Student: The target is a DUF985 domain-containing protein from Pezizales, possibly a single domain of it: MSPPPPAPSPAPADPHGVSSLIASLSLAPHPEGGYFRRLHQHASLKLPSIPSPSASSPPTNVPASSSIHYLLTPSSPIGHFHSNQHLTYHFLHRGGGRYVLIHPDTGKVETFLVGHGEGRRLMWVVEGGVWKASCLEGEELLLISEVVVPSWTPEQHRFLDEEGLRGIVKDKVVRESLQGYLKKE

The starting design is a 91-residue minibinder: GGGDSEEEEEENRRNAKLVKKLIRAVKKIVKEYEEGKATTLEIKKLNKLAMEKSQALLDSPAVSKEDKEKFLYAAFIIDLVAFEAEEKEKQ

Predicted structure:
């Protein structure tokens, strides 16, 4: 397979319009990269959480869904590789970028563009357990909403490291192209 | 010049200490909240402080990369806890 493009380099600053958007939406830095704001939890309906392979706690009932705004900017253009056990719906609002997925069961690396225009997605779903990264590509921002079903929990979140990447993606050229998407320690 | 350098060094030392204090405070108050020992108001006050200091701590050269990452995660967690606490009070 052709390797996905390497991750973009962060710019030193954001354009004024992007900085204004961060302020107007009350967005905060996200541990994955980019910016976010929590919007809602559907707490009147509870679902059992899906166990993480690394979790030692018994499953609990959590709200049926939760949602955030998520934003990538030129100064923070990468959503670094992470996974959750809960399914995530993504909905485009403005701009565009690229998603990169690693399917741990097969080692398959998948990439696609998001945004307006031909060949780009306006809505996409990432299943639980899949490693997900994202970046700006050809746009000044990427603004989306995410809905996680069942609700997002910290116990199910983990970052992909170099050891994990090497264990899943065997092609050296593909692995090298993915290095920039790893959360660095 | 030289005055700015001394003020910068003092700010750097304060930021290096503050980041560790905030990380510990978040861990403690989250545990207390889960045990029913911390109030929504206490959670929201700590969240507000973490938000107010976030830019300065994340930009500080005196704060290690490790502590910046720990702080970023702590701020993310206290924000979640504050959101959940506020939602419960609305219901």
């Amino acid at each position: 397979m052709s390797p996905p493009p390497p991750a973009p380099s962060p710019a030193p600053a954001d354009p004024h319009g992007v900085s204004s958007l961060i302020a107007s939406l009350s967005l905060a830095p996200h541990p994955e990269g980019g910016y976010f704001r929590r919007l809602h939890q559907h707490a009147s309906l509870k679902l059992p959480s899906i166990p993480s392979p690394s979790a030692s706690s018994p499953p609990t009932n959590v709200p049926a869904s939760s949602s955030i705004h998520y934003l990538l900017t030129p100064s923070s253009p990468i959503g670094h590789f992470h996974s959750n056990q809960h399914l995530t719906y993504h909905f485009l609002h403005r701009g565009g970028g690229r998603y990169v997925l690693i399917h741990p069961d097969t080692g398959k690396v998948e990439t696609f563009l998001v945004g307006h225009g031909e060949g780009r997605r306006l809505m996409w779903v990432v299943e639980g357990g899949v490693w997900k990264a994202s970046c700006l590509e050809g746009e000044e921002l990427l603004l989306i909403s995410e809905v996680v079903v069942p609700s997002w929990t910290p116990e199910q979140h983990r970052f992909l490291d170099e050891e994990g990447l090497r264990g899943i993606v065997k092609d050296k050229v593909v692995r090298e192209s993915l290095q920039g998407y790893l959360k660095k320690e | 010049g030289g005055g700015d350098s001394e003020e910068e060094e003092e700010e750097n030392r304060r930021n290096a200490k503050l980041v560790k204090k905030l990380i510990r405070a978040v861990k403690k108050i989250v545990k207390e909240y889960e045990e029913g020992k911390a109030t929504t108001l206490e959670i929201k006050k700590l969240n507000k402080l973490a938000m107010e200091k976030s830019q300065a701590l994340l930009d500080s050269p005196a704060v290690s990369k490790e502590d910046k990452e720990k702080f970023l995660y702590a701020a993310f967690i206290i924000d979640l806890v504050a959101f959940e606490a506020e939602e419960k009070e609305k219901q």

Where do they meet?

Tutor: The site is mostly strands and loops, taking in target Pro29 to Pro31, Phe36, Arg38 to Gln41, Trp152 to Pro154, and Lys183 to Glu185. The binder covers it mainly with its third helix, through nonpolar contacts and two salt bridges. All structures and outcomes here are computed predictions, untested by experiment. Each trial alters the best design so far, the template, and is compared with it.

Student: Is the F83W variant predicted to bind more tightly or more loosely than the starting design?

Tutor: More loosely, in the prediction. Binder Phe83 lies against target Arg38, Leu39, His40 and Gln41, and tryptophan meets the same residues. The larger ring gains no partner, but the contacts don't explain why it does worse. The starting design remains the template.

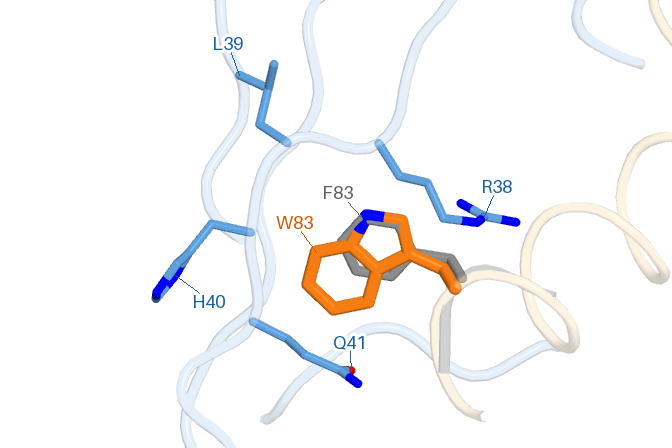
F83W beside target Arg38, Leu39, His40 and Gln41, with the old side chain gray, the new one orange and target residues blue. Here and below, any dashes link polar atoms that lie close in one sampled model; the text goes by what most predictions agree on, which may be fewer bonds.

Student: Is L72W a gain-of-affinity substitution?

Tutor: No, it sharply reduces predicted affinity. Binder Leu72 rests on target Pro29, His30 and Pro31. With tryptophan there, the binder cannot be placed reliably, so its new contacts are unknown. The double ring may be too bulky for this stiff, proline-rich stretch. Leucine stays.

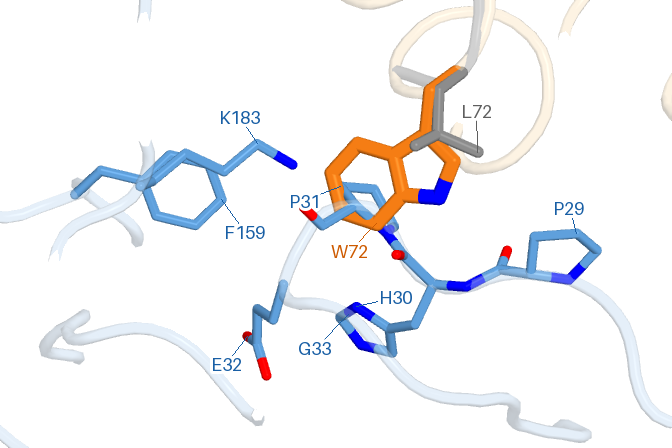
L72W, laid onto the earlier design's pose, near target Pro29, His30, Pro31, Phe159 and Lys183.

Student: Any binding benefit from F83Y?

Tutor: None; it is a predicted liability. Tyrosine keeps the contacts with target Arg38, His40 and Gln41 and adds a hydrogen bond to the Gln41 backbone. However, it loses target Leu39, and binder Lys65 stops packing against target Glu185. The new bond apparently fails to repay the lost packing or the cost of taking a hydroxyl out of water. The template is unchanged.

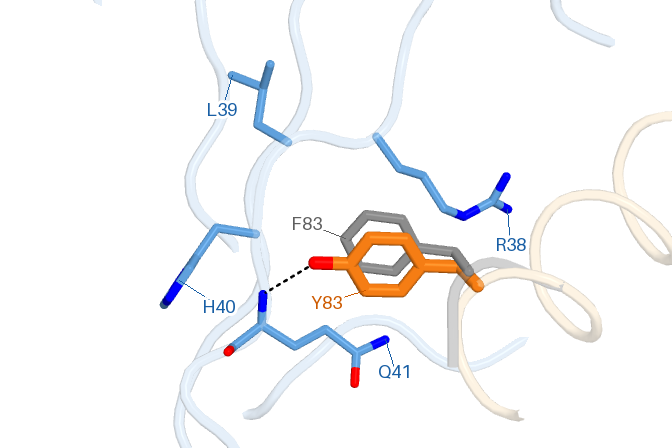
F83Y with target Arg38, Leu39, His40 and Gln41.

Student: Does L80Y weaken or strengthen binding?

Tutor: It strengthens predicted binding, and this variant becomes the template. Binder Leu80 touches target Arg38 and Pro154; tyrosine keeps both and also reaches Trp152 and Thr153. Aromatic rings sit well against proline and tryptophan, so broader coverage probably explains the gain. It comes despite two lost packing contacts: binder Lys65 with target Glu185, and binder Phe76 with target Arg38.

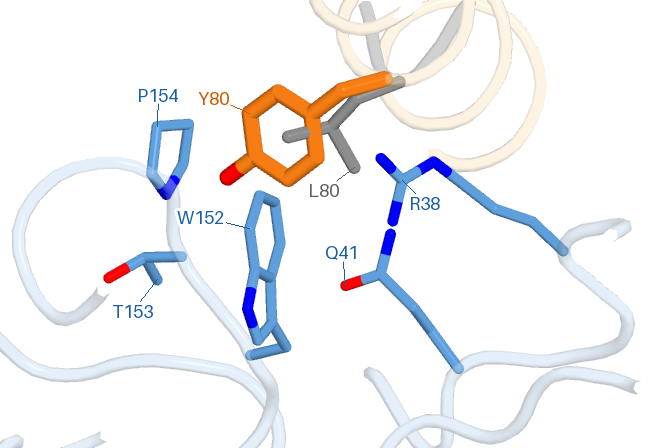
L80Y among target Arg38, Gln41, Trp152, Thr153 and Pro154.

Student: Does Y80V bind more tightly or more loosely than this new template?

Tutor: Far more loosely, as modelled. Where binder Tyr80 spans target Arg38, Trp152, Thr153 and Pro154, valine only grazes Arg38. Tyrosine, leucine and valine thus rank in order of reach, which suggests that being nonpolar is not enough here. Valine is also less comfortable in a helix. Tyr80 stays.

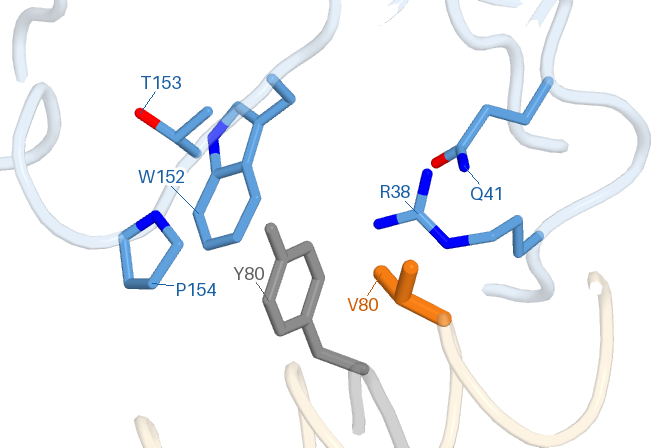
Y80V among target Arg38, Gln41, Trp152, Thr153 and Pro154.

Student: Does F83N bring a gain in affinity?

Tutor: No, computed affinity falls, so Phe83 stays in the binder. Asparagine retains target Arg38 but gives up Leu39, His40 and Gln41. A small polar amide seems unable to cover this strand as the flat ring does.

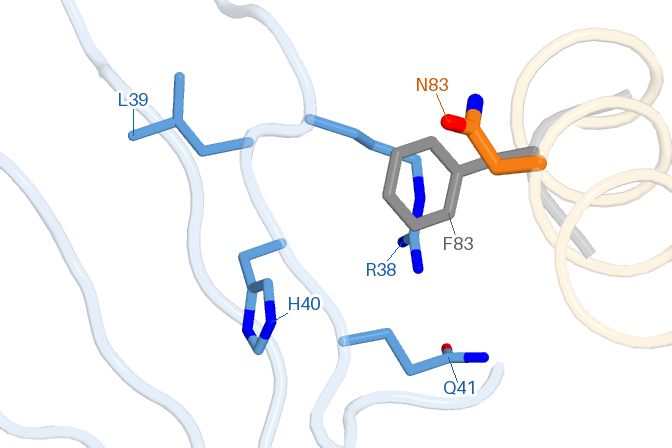
F83N beside target Arg38, Leu39, His40 and Gln41.

Student: Is there any benefit from L72A?

Tutor: None, and the predicted penalty is large. Leucine's packing across target Pro29, His30 and Pro31 dwindles to a faint touch on Pro31, and binder Glu69 loses its salt bridge to target Lys183. Taken with the tryptophan result, this suggests a position where a side chain can be too small as well as too large. The template keeps leucine.

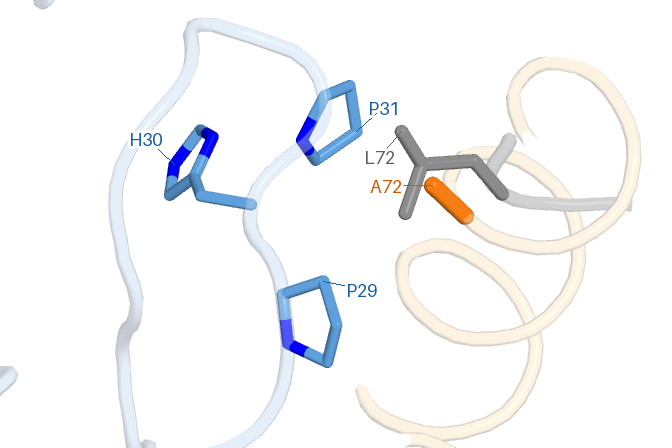
L72A facing target Pro29, His30 and Pro31.

Student: Does F76R strengthen or weaken binding?

Tutor: It greatly weakens predicted binding and is dropped. Binder Phe76 nestles among target His30, Pro31, Phe36 and Trp152, all of which bear rings. Arginine keeps the last three but brings a positive charge close to target Arg38, which probably repels it. Neighbors are disturbed too: binder Leu72 loses target His30, and binder Tyr80 loses target Arg38.

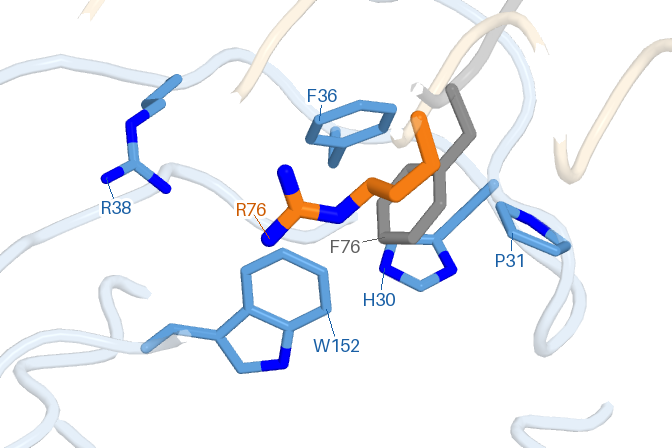
F76R amid target His30, Pro31, Phe36, Arg38 and Trp152.

Student: With D79Y, is binding tighter or looser than the template's?

Tutor: Much looser, by the prediction. Binder Asp79 touches target Phe36 and forms a salt bridge with target Arg38. Tyrosine lies against both and hydrogen-bonds to the Arg38 backbone, but it has no charge to pair with the arginine. That pairing appears to be worth more than the added contacts, and Asp79 stays.

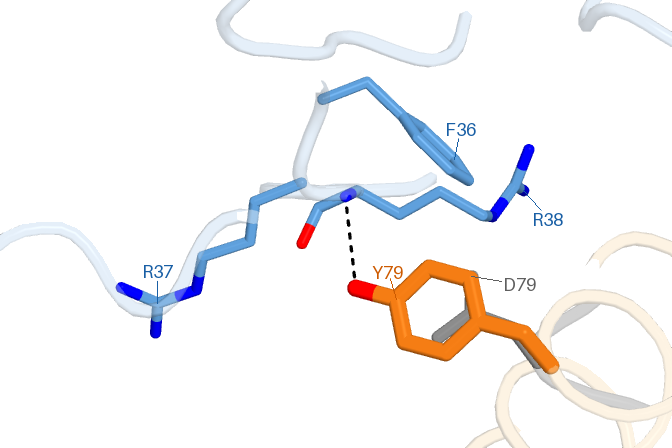
D79Y next to target Phe36, Arg37 and Arg38.

Student: Is E87A a substitution that raises affinity?

Tutor: No, predicted affinity is about unchanged. Binder Glu87 only brushes target Gln41, and alanine makes no lasting contact. This position seems to lie at the rim, with little to lose. The substitution is not carried forward.

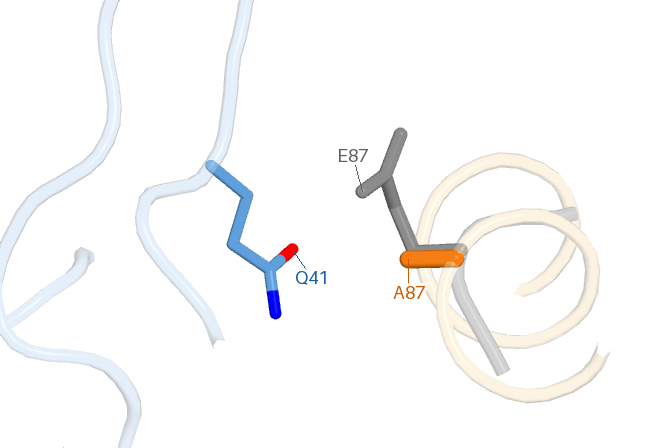
E87A near target Gln41.

Student: Any binding benefit from L72T?

Tutor: No clear benefit or harm is predicted, so the template keeps leucine. Threonine loses target His30 but still rests on Pro29 and Pro31. Since alanine hardly reaches the prolines and fares much worse, covering them probably matters more than touching His30. A modest side chain can evidently do that even with a hydroxyl.

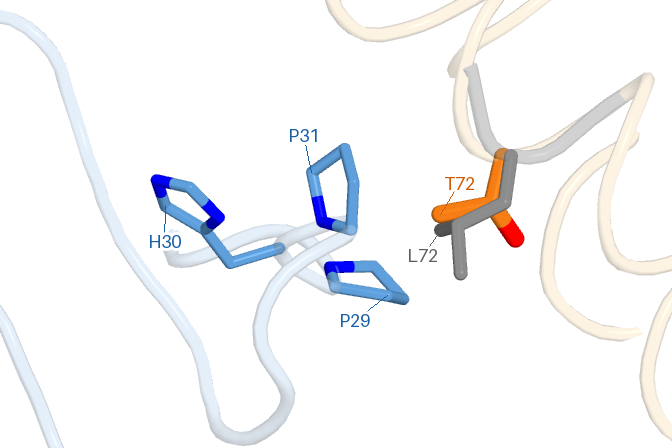
L72T facing target Pro29, His30 and Pro31.

Student: Does F76K weaken binding or strengthen it?

Tutor: It weakens modelled binding severely, and phenylalanine stays. Lysine still meets target His30, Pro31, Phe36 and Trp152, although binder Leu72 loses target His30. So small a change in contacts hardly explains the result. As with arginine, the likely trouble is a flexible, positively charged chain replacing an aromatic ring in a largely nonpolar pocket.

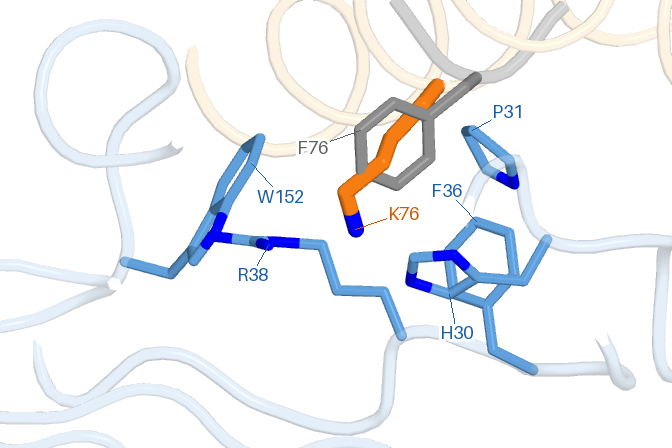
F76K amid target His30, Pro31, Phe36, Arg38 and Trp152.

Student: Does the E69N variant hold the target more tightly or more loosely?

Tutor: More tightly, as computed, so the template becomes E69N/L80Y. Binder Glu69 forms a salt bridge with target Lys183. Asparagine instead hydrogen-bonds to Lys183 and to the backbone of target Lys184. Meanwhile, binder Lys65 regains target Glu185, binder Tyr73 settles against target Phe159, and binder Leu72 loses target His30. An amide can both donate and accept hydrogen bonds, which may seat the target's C-terminal end better than the longer, charged glutamate does.

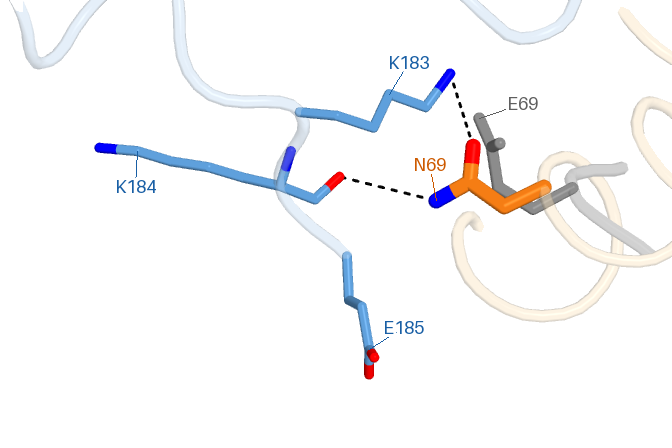
E69N alongside target Lys183, Lys184 and Glu185.

Student: On this template, is F83W a gain-of-affinity substitution?

Tutor: No, expected affinity is about the same, and phenylalanine is retained. Both rings again cover target Arg38 through Gln41. Elsewhere, binder Gln55 gains target Tyr35, and binder Glu87 gains target Ala43. Against that, binder Asp79 loses target Phe36 and its salt bridge to target Arg38, and binder Tyr80 also leaves that arginine. These shifts may cancel out. The same substitution does worse on the starting design, so its effect seems to depend on the surrounding sequence.

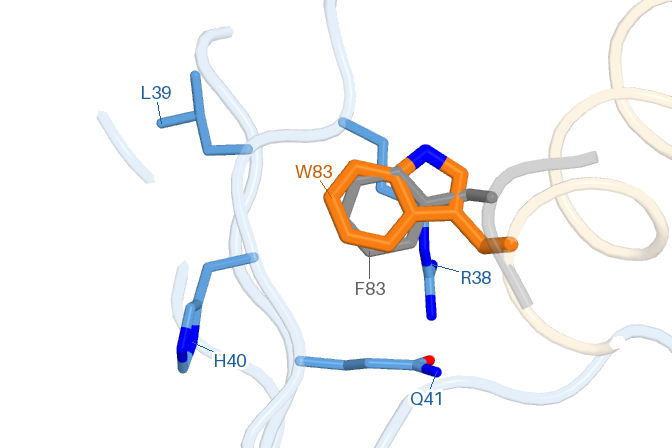
F83W with target Arg38, Leu39, His40 and Gln41.

Student: Does binding benefit from D79R?

Tutor: No, it is a major predicted liability and is discarded. Binder Asp79 lies against target Phe36 and Arg38 and pairs with the latter's charge. The arginine variant yields no dependable arrangement of the complex, so there are no new contacts to read. Trading attraction for repulsion is a plausible cause, consistent with the poor result for neutral tyrosine.

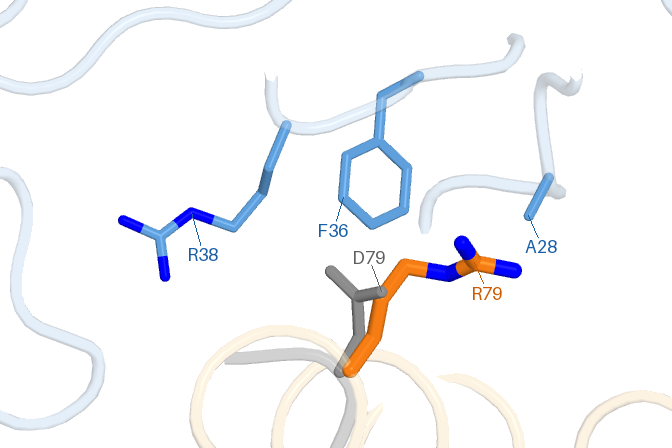
D79R near target Ala28, Phe36 and Arg38.

Student: Which design is best overall?

Tutor: E69N/L80Y, which has a confidently modelled interface and is predicted to bind better than the start. Its sequence is: GGGDSEEEEEENRRNAKLVKKLIRAVKKIVKEYEEGKATTLEIKKLNKLAMEKSQALLDSPAVSKEDKNKFLYAAFIIDYVAFEAEEKEKQ

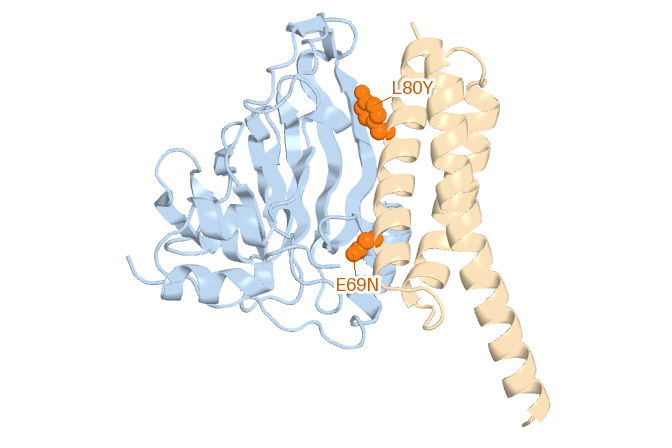
The whole final complex, with the target pale blue, the binder pale orange and the E69N/L80Y side chains as orange spheres.

Student: What does this target want from a binder?

Tutor: The predictions favor a helix in which binder positions 69, 72, 76, 79, 80 and 83 carry the interface. They favor phenylalanine at 76 for the pocket lined by target Phe36 and Trp152, aspartate at 79 opposite target Arg38, and tyrosine at 80 to reach target Trp152 and Pro154. Position 69 does better with asparagine, which hydrogen-bonds to the target's C-terminal end. Position 72 suits a medium side chain, leucine or threonine, across target Pro29 and Pro31. At 83, phenylalanine covers the target strand from Arg38 to Gln41, and tryptophan at best matches it.

They disfavor positive charge at 76, replacing the acid at 79, very small or very bulky residues at 72, a short side chain at 80, and tyrosine or asparagine at 83.